Engineering an antibody Fv against human IgLON5

The target was the Ig-like C2-type domain of human IgLON family member 5: PARIVNISSPVTVNEGGNVNLLCLAVGRPEPTVTWRQLRDGFTSEGEILEISDIQRGQAGEYECVTHNGVNSAPDSRRVLVTVNYP

The starting Fv, with its heavy and light chains each numbered sequentially, was: VH: QVQLQESGPGLVKPSQTLSLTCTVSAYSITSRDYWNWIRQHPGKGLEWIGYIYYRGITYYNPSLKSRVTISRDTSKNQFSLKLSSVTAADTAVYYCARLERIIRELSWGQGTTLTVSS VL: DIQMTQSPSSLSASVGDRVTITCRASQNVWFLLAWYQQKPGKVPKPLIYSASNLASGVPSRFSGSGSGTDFTLTISSLQPEDVATYFCHQSLPRPWTFGAGTKLELK

In silico complex, binder last:
Amino acid sequence: PARIVNISSPVTVNEGGNVNLLCLAVGRPEPTVTWRQLRDGFTSEGEILEISDIQRGQAGEYECVTHNGVNSAPDSRRVLVTVNYP
Amino acid sequence: QVQLQESGPGLVKPSQTLSLTCTVSAYSITSRDYWNWIRQHPGKGLEWIGYIYYRGITYYNPSLKSRVTISRDTSKNQFSLKLSSVTAADTAVYYCARLERIIRELSWGQGTTLTVSS
Amino acid sequence: DIQMTQSPSSLSASVGDRVTITCRASQNVWFLLAWYQQKPGKVPKPLIYSASNLASGVPSRFSGSGSGTDFTLTISSLQPEDVATYFCHQSLPRPWTFGAGTKLELK
């Protein structure tokens, strides 16, 4: 079954900065890893989520979802991204 | 233990397209690892060119993006680099390399020297 | 693009010396930092993965430390066969980047 073995801690960044989130999962078969933002349907495939020039509207929880077809429910974890602005 | 071997021409003329192939053994290129091309200019450091990932997803160094294509042939367990419109600045040793997705360690191929010369 | 600033660019040391090489990332790379050794005319060889773990077959005199932005490679007692150029590599934000290298020579 898919299992998250490492994930980024919550991050705080100034508006216009860069965010890089990491989610590593193991399992047999090897899992796929997808990042998504809960509010807007954003998705990104892969262990690494890069957000360049982050804007205040992109703040919020991002979810790492792992799946390899073995679990009835995929393993997932959430990471809070806080964006500071004047 | 994964083994990687580059193949391709050693000499290419300016404006031509370089084509290199990496043959991988003891491991499948359809794994969730990253299959990279990296080059080393004479007397200089290393430059990441790009990778091909599971399901054929590619990412390229922005400095080369318009000239680079990385592709794969899963039936031959090979992945390839095409670099168009080469100049003398593209003369380098070219490596293919596997980045293991969890521990983030590169396993390097043997390297192949490309010289761009008239 | 993330910059990997490697210091020093070169150094000379005697057999038995403790050698320290640093690598600083312009952005947080968590633990996704590796060290490679390259001898003249040879392909790079893994030394350290995930900031601090020894790669297979690497002598225990090598160690890595750090996380986030500041990383160190240490050779506790330099041996003649350690003459090489050392590179750090980050594999978090793309483009993935290498330090410019540190050329280590014997005095």

Every structure and binding outcome described here came from computation rather than experiment.

Trial 1 introduced the replacement I57T into heavy CDR-H2, where the isoleucine lay against target E45. The predicted verdict for binding was no change. The smaller, more polar threonine only grazed E45, while contacts were gained and lost elsewhere in the interface. The isoleucine's contact therefore seemed dispensable, although those shifts may have offset its loss. The starting design remained the parent sequence, the one on which the next replacement was made.

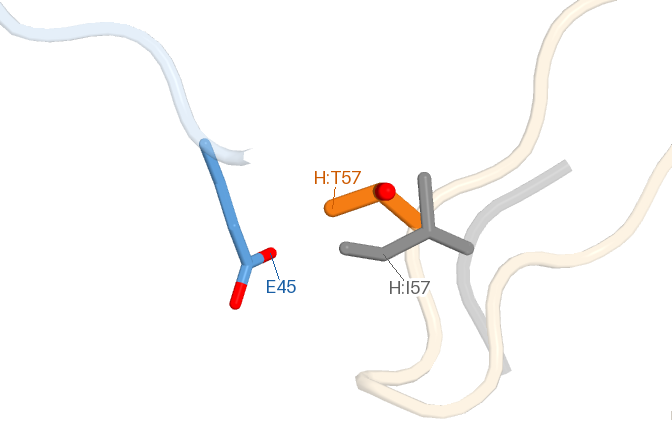
Heavy I57T beside target E45, with the old side chain in gray, the new one in orange and target residues in blue. Each close-up shows one of several predicted models, with close polar atoms joined by dashes; the discussion ignores those that don't recur across predictions.

Trial 2 made the replacement R94L in light CDR-L3. The arginine rested against target E50, forming a salt bridge through its side chain and a hydrogen bond through its backbone. R94L greatly weakened predicted binding. The variant could not be placed reliably on the target, so its contacts were unknown. Leucine cannot pair with a carboxylate, which suggested that the salt bridge had been an important anchor. R94 was retained.

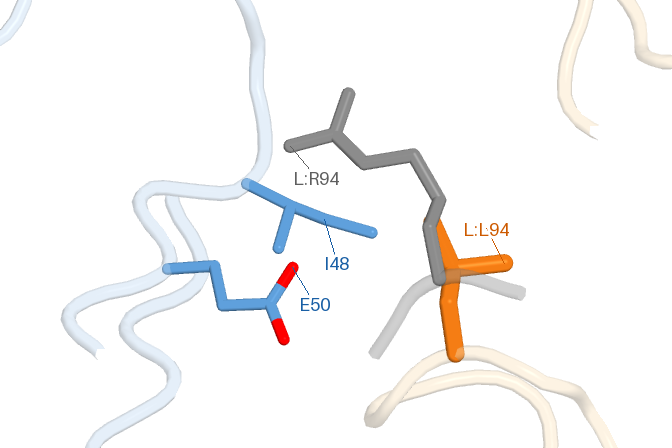
Light R94L with target I48 and E50.

Trial 3 tested R32S in heavy CDR-H1. The arginine lay against target E30, hydrogen-bonded to it, and also bonded to the backbone of target E30 and P31. Computed affinity for the target improved. Serine still hydrogen-bonded to E30, and heavy Y54 settled against the same glutamate. Light W30 also gained a hydrogen bond to target S8, and light L92 reached target L22. The arginine had formed no salt bridge here, so a short polar residue may have done the useful work while letting the Fv seat better. R32S entered the parent sequence.

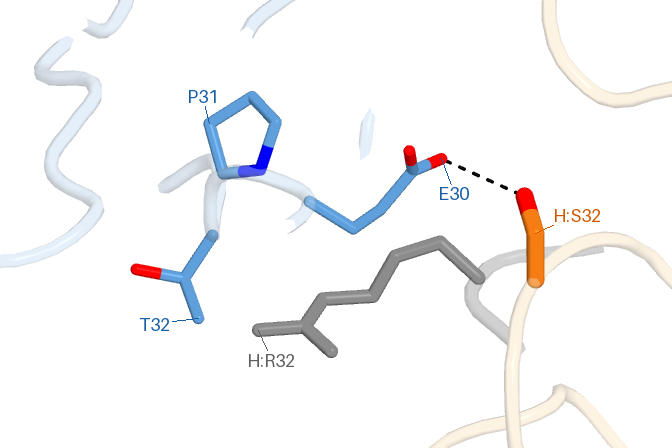
Heavy R32S with target E30, P31 and T32.

Trial 4 placed R101K in heavy CDR-H3. The arginine lay against target E30 and E47, formed salt bridges with both, and hydrogen-bonded to the backbone of target A25. With lysine engineered in, the Fv was predicted to be a looser partner. Lysine preserved the salt bridges but lost the bond to A25 and the close fit against E30. Positive charge alone was apparently insufficient, probably because arginine's broad guanidinium group can serve more partners at once than lysine's amine. R101 was retained.

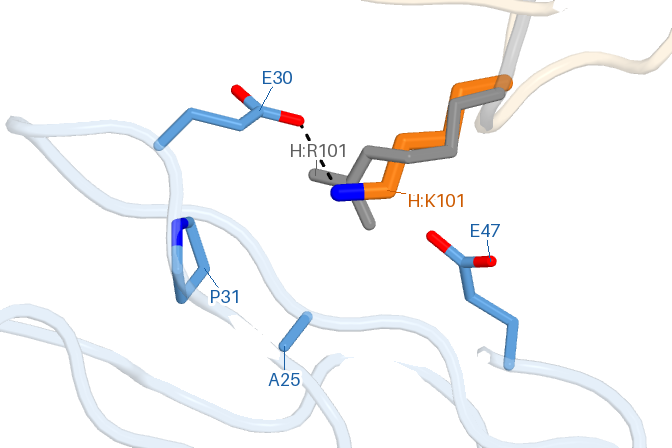
Heavy R101K with target A25, E30, P31 and E47.

Trial 5 examined R55W in heavy CDR-H2, where the arginine only brushed target T32. By the model's reckoning, the variant was a weaker binder than the parent sequence. Tryptophan made fuller contact with T32, but light W30 lost its hydrogen bond to target S8. Giving up a positive charge near an acidic surface may have cost more than the added bulk returned. The replacement was discarded.

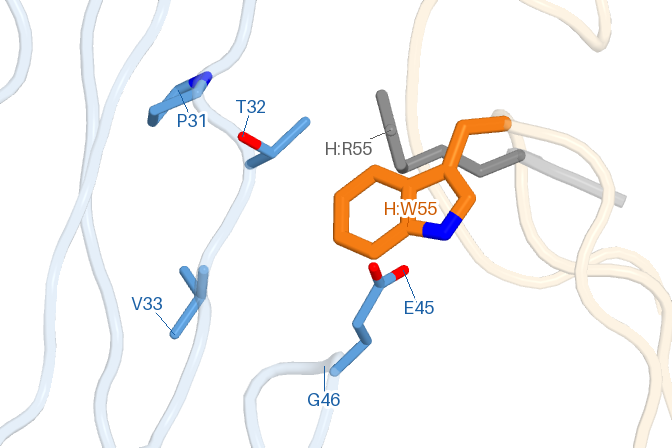
Heavy R55W with target P31, T32, V33, E45 and G46.

Trial 6 made the replacement W96G in light CDR-L3, where the tryptophan had only marginal contact with target I48. The variant was predicted to be severely detrimental to binding, and no dependable model of its complex emerged. So slight a contact hardly explained so large a loss. This position commonly lies where the heavy and light domains meet, so exchanging a large ring for flexible glycine may have undermined the shape of the binding site. W96 was retained.

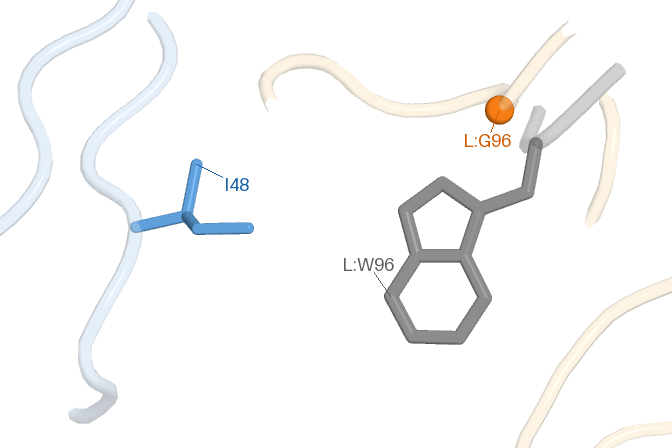
Light W96G with target I48.

Trial 7 introduced Y34N into heavy CDR-H1, where the tyrosine hydrogen-bonded to target E47. The predicted verdict was impaired binding. Asparagine made no lasting contact with the target, and heavy R101 no longer fitted closely against E47. Although asparagine can donate hydrogen bonds, it was probably too short to span this gap. The parent sequence kept Y34.

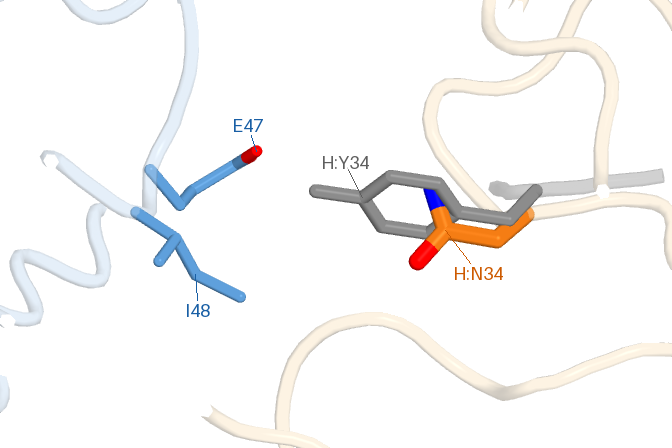
Heavy Y34N with target E47 and I48.

Trial 8 tested S31N in heavy CDR-H1, where the serine barely reached target E30. S31N had essentially no effect on predicted binding. Asparagine remained just as peripheral, and light W30 lost its hydrogen bonds to target S8 and the N20 backbone without evident penalty. Position 31 appeared to lie too far out for this modest change to matter, and the serine stayed.

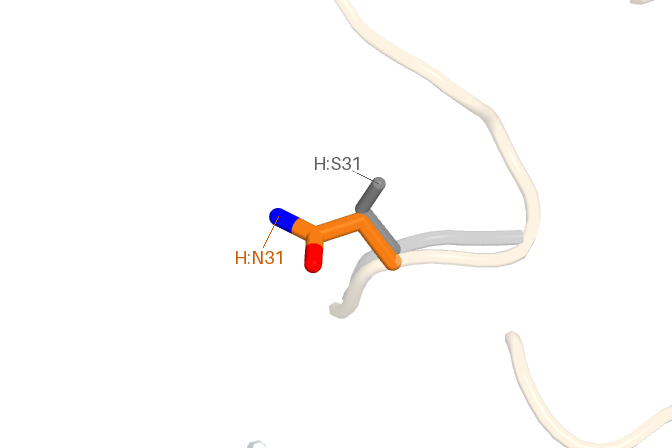
Heavy S31N, with no target residue near enough to be drawn.

Trial 9 made the replacement W30E in light CDR-L1. The tryptophan covered target S8 and S9 and hydrogen-bonded to S8 and the backbone of N20. Modelled affinity improved. Glutamate kept the contact and hydrogen bond with S8 but gave up S9 and N20. Light R94 came to rest against target I48, while losing its backbone bond to E50. These contacts did not clearly explain the gain, though a polar side chain may have suited the serine-bearing loop better than a bulky ring. W30E was carried forward alongside heavy R32S.

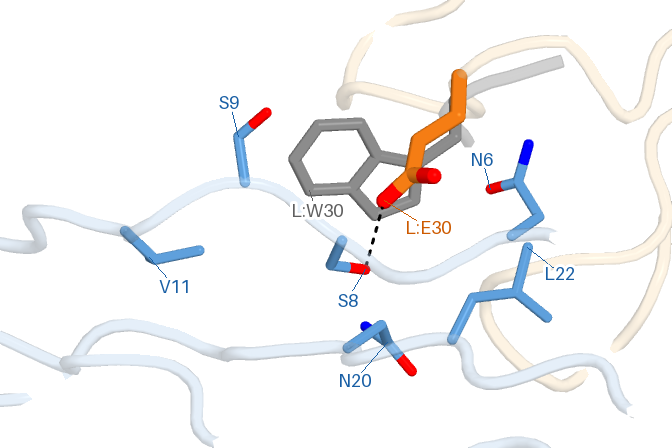
Light W30E with target N6, S8, S9, V11, N20 and L22.

Trial 10 placed L92F in light CDR-L3, where the leucine sat against target N20, L22 and I48. Engineered in this way, the Fv was expected to be a tighter partner. Phenylalanine kept those contacts and extended to target L21. Its larger, flat ring probably covered this largely hydrophobic strand surface more fully. That apparently outweighed losses elsewhere, including the hydrogen bond from light E30 to target S8 and the contact of light F31 with target L22. L92F joined the parent sequence.

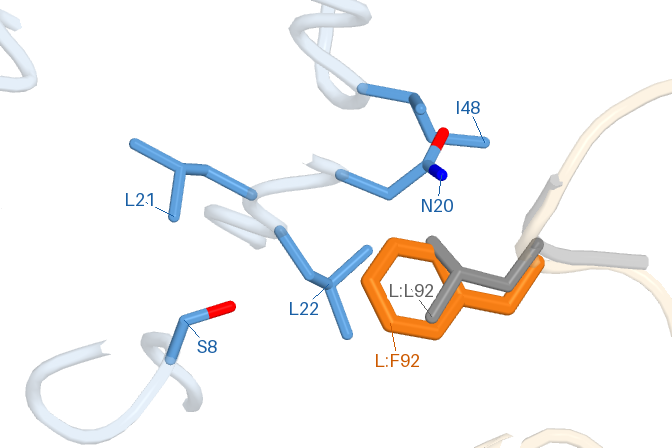
Light L92F with target S8, N20, L21, L22 and I48.

Trial 11 returned to heavy CDR-H3 with R101Q. The arginine still bridged target E30 and E47 and bonded to the A25 backbone. The model rated the variant a weaker binder than the parent sequence. Neutral glutamine offered hydrogen bonds in place of the salt bridges and missed A25. Heavy R104 formed a salt bridge with E47, but heavy Y53 lost its hold on that residue. Both lysine and glutamine had thus forfeited the A25 bond, suggesting that arginine's reach and shape mattered here. R101 again stayed.

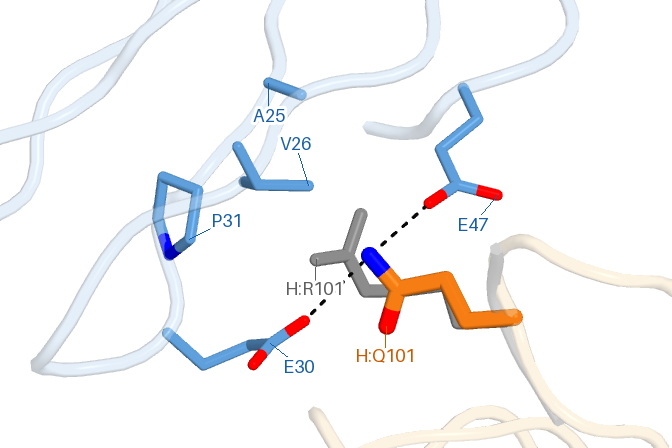
Heavy R101Q with target A25, V26, E30, P31 and E47.

Trial 12 examined Y53H in heavy CDR-H2, where the tyrosine leaned on target E47 and hydrogen-bonded to it. The replacement was computed to be inconsequential. Histidine kept the hydrogen bond without the close packing, and light F31 regained target L22. A smaller polar ring seemed an adequate substitute, but it offered no advantage and was not adopted.

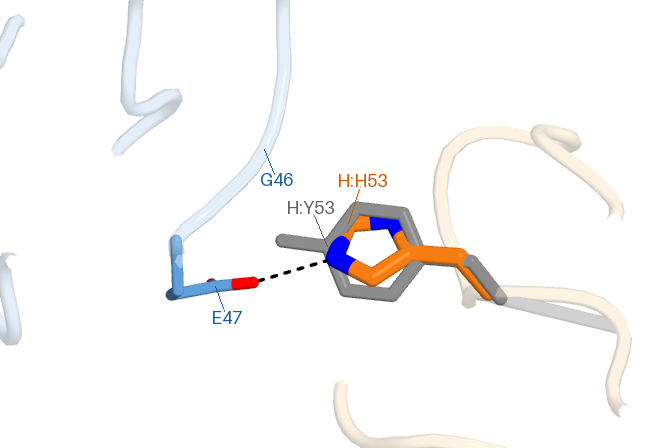
Heavy Y53H with target G46 and E47.

Trial 13 introduced F31Y into light CDR-L1, where the phenylalanine by then only skimmed target N6. The prediction was for no change in binding. Tyrosine found no stable partner, so its added hydroxyl probably contributed little. At target E47, a hydrogen bond from heavy Y53 disappeared and a salt bridge from heavy R104 appeared. The parent sequence kept F31.

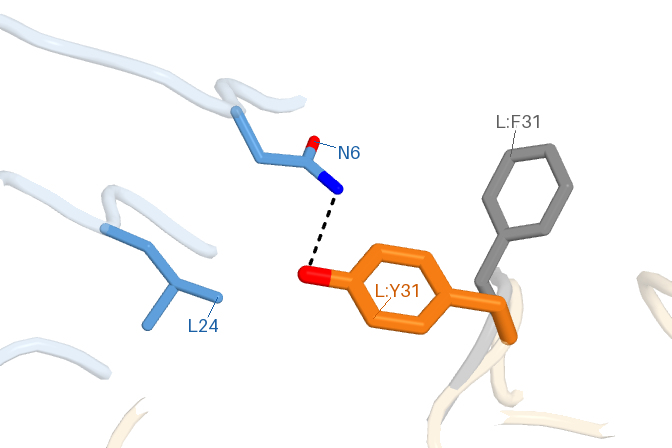
Light F31Y with target N6 and L24.

Trial 14 repeated heavy Y34N in the parent sequence that now carried light W30E and L92F, with Y34 still hydrogen-bonded to target E47. Y34N again weakened predicted binding. Asparagine scarcely reached E47, heavy Y53 lost its contacts there, and heavy D33 came close to the like charge of target E30. A loss in both backgrounds supported the inference that this position needed tyrosine's length, and Y34 was retained.

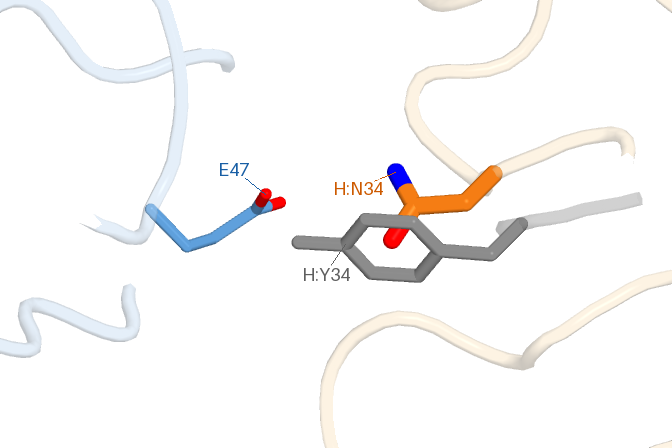
Heavy Y34N with target E47.

Trial 15 tested Y54F in heavy CDR-H2. The tyrosine lay against target E30 and hydrogen-bonded to the backbone of target P31. Predicted affinity was maintained. Phenylalanine, lacking the hydroxyl, only grazed P31, while heavy I102 regained contact with target L24. The tyrosine's contacts were either of modest value or compensated by that shift. The replacement was not adopted.

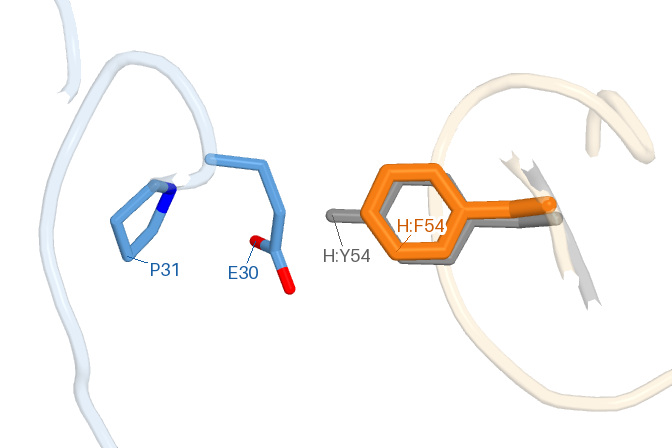
Heavy Y54F with target E30 and P31.

The best design overall combined heavy R32S with light W30E and L92F. Its interface was modelled with confidence, and it was predicted to bind far better than the starting Fv.

Its sequence was: VH: QVQLQESGPGLVKPSQTLSLTCTVSAYSITSSDYWNWIRQHPGKGLEWIGYIYYRGITYYNPSLKSRVTISRDTSKNQFSLKLSSVTAADTAVYYCARLERIIRELSWGQGTTLTVSS VL: DIQMTQSPSSLSASVGDRVTITCRASQNVEFLLAWYQQKPGKVPKPLIYSASNLASGVPSRFSGSGSGTDFTLTISSLQPEDVATYFCHQSFPRPWTFGAGTKLELK

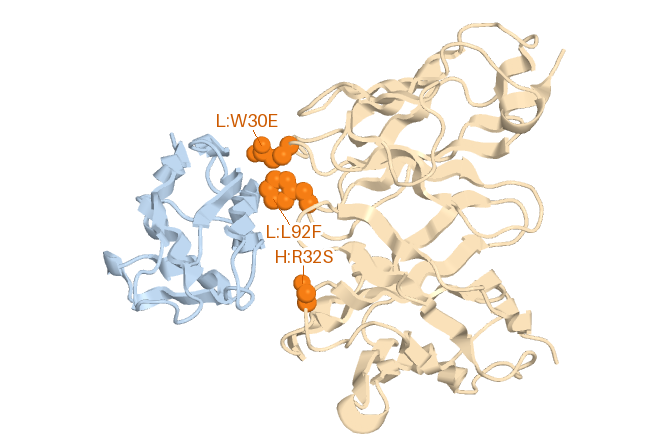
The final complex, with the target in pale blue, the Fv in pale orange and the side chains that differ from the start as orange spheres.

Taken together, the predictions favored positive charges and well-placed hydrogen-bond donors facing the target's glutamates. Heavy R101 bridged target E30 and E47 while reaching the A25 backbone, heavy Y34 bonded to E47, and light R94 paired with E50. Heavy R55 was also worth keeping, and formed a salt bridge with target E45 in the final model. At heavy 32, beside target E30, a small polar serine was preferred to arginine.

On the light-chain side, the predictions favored phenylalanine at 92 over target N20, L21, L22 and I48, tryptophan at 96 beside I48, and glutamate over tryptophan at 30. Heavy 31, 53, 54 and 57 and light 31 tolerated the modest replacements tried. The changes to avoid were removing the charge at light 94, stripping the ring from light 96, shortening heavy Y34, putting tryptophan at heavy 55, and treating lysine or glutamine as a substitute for heavy R101.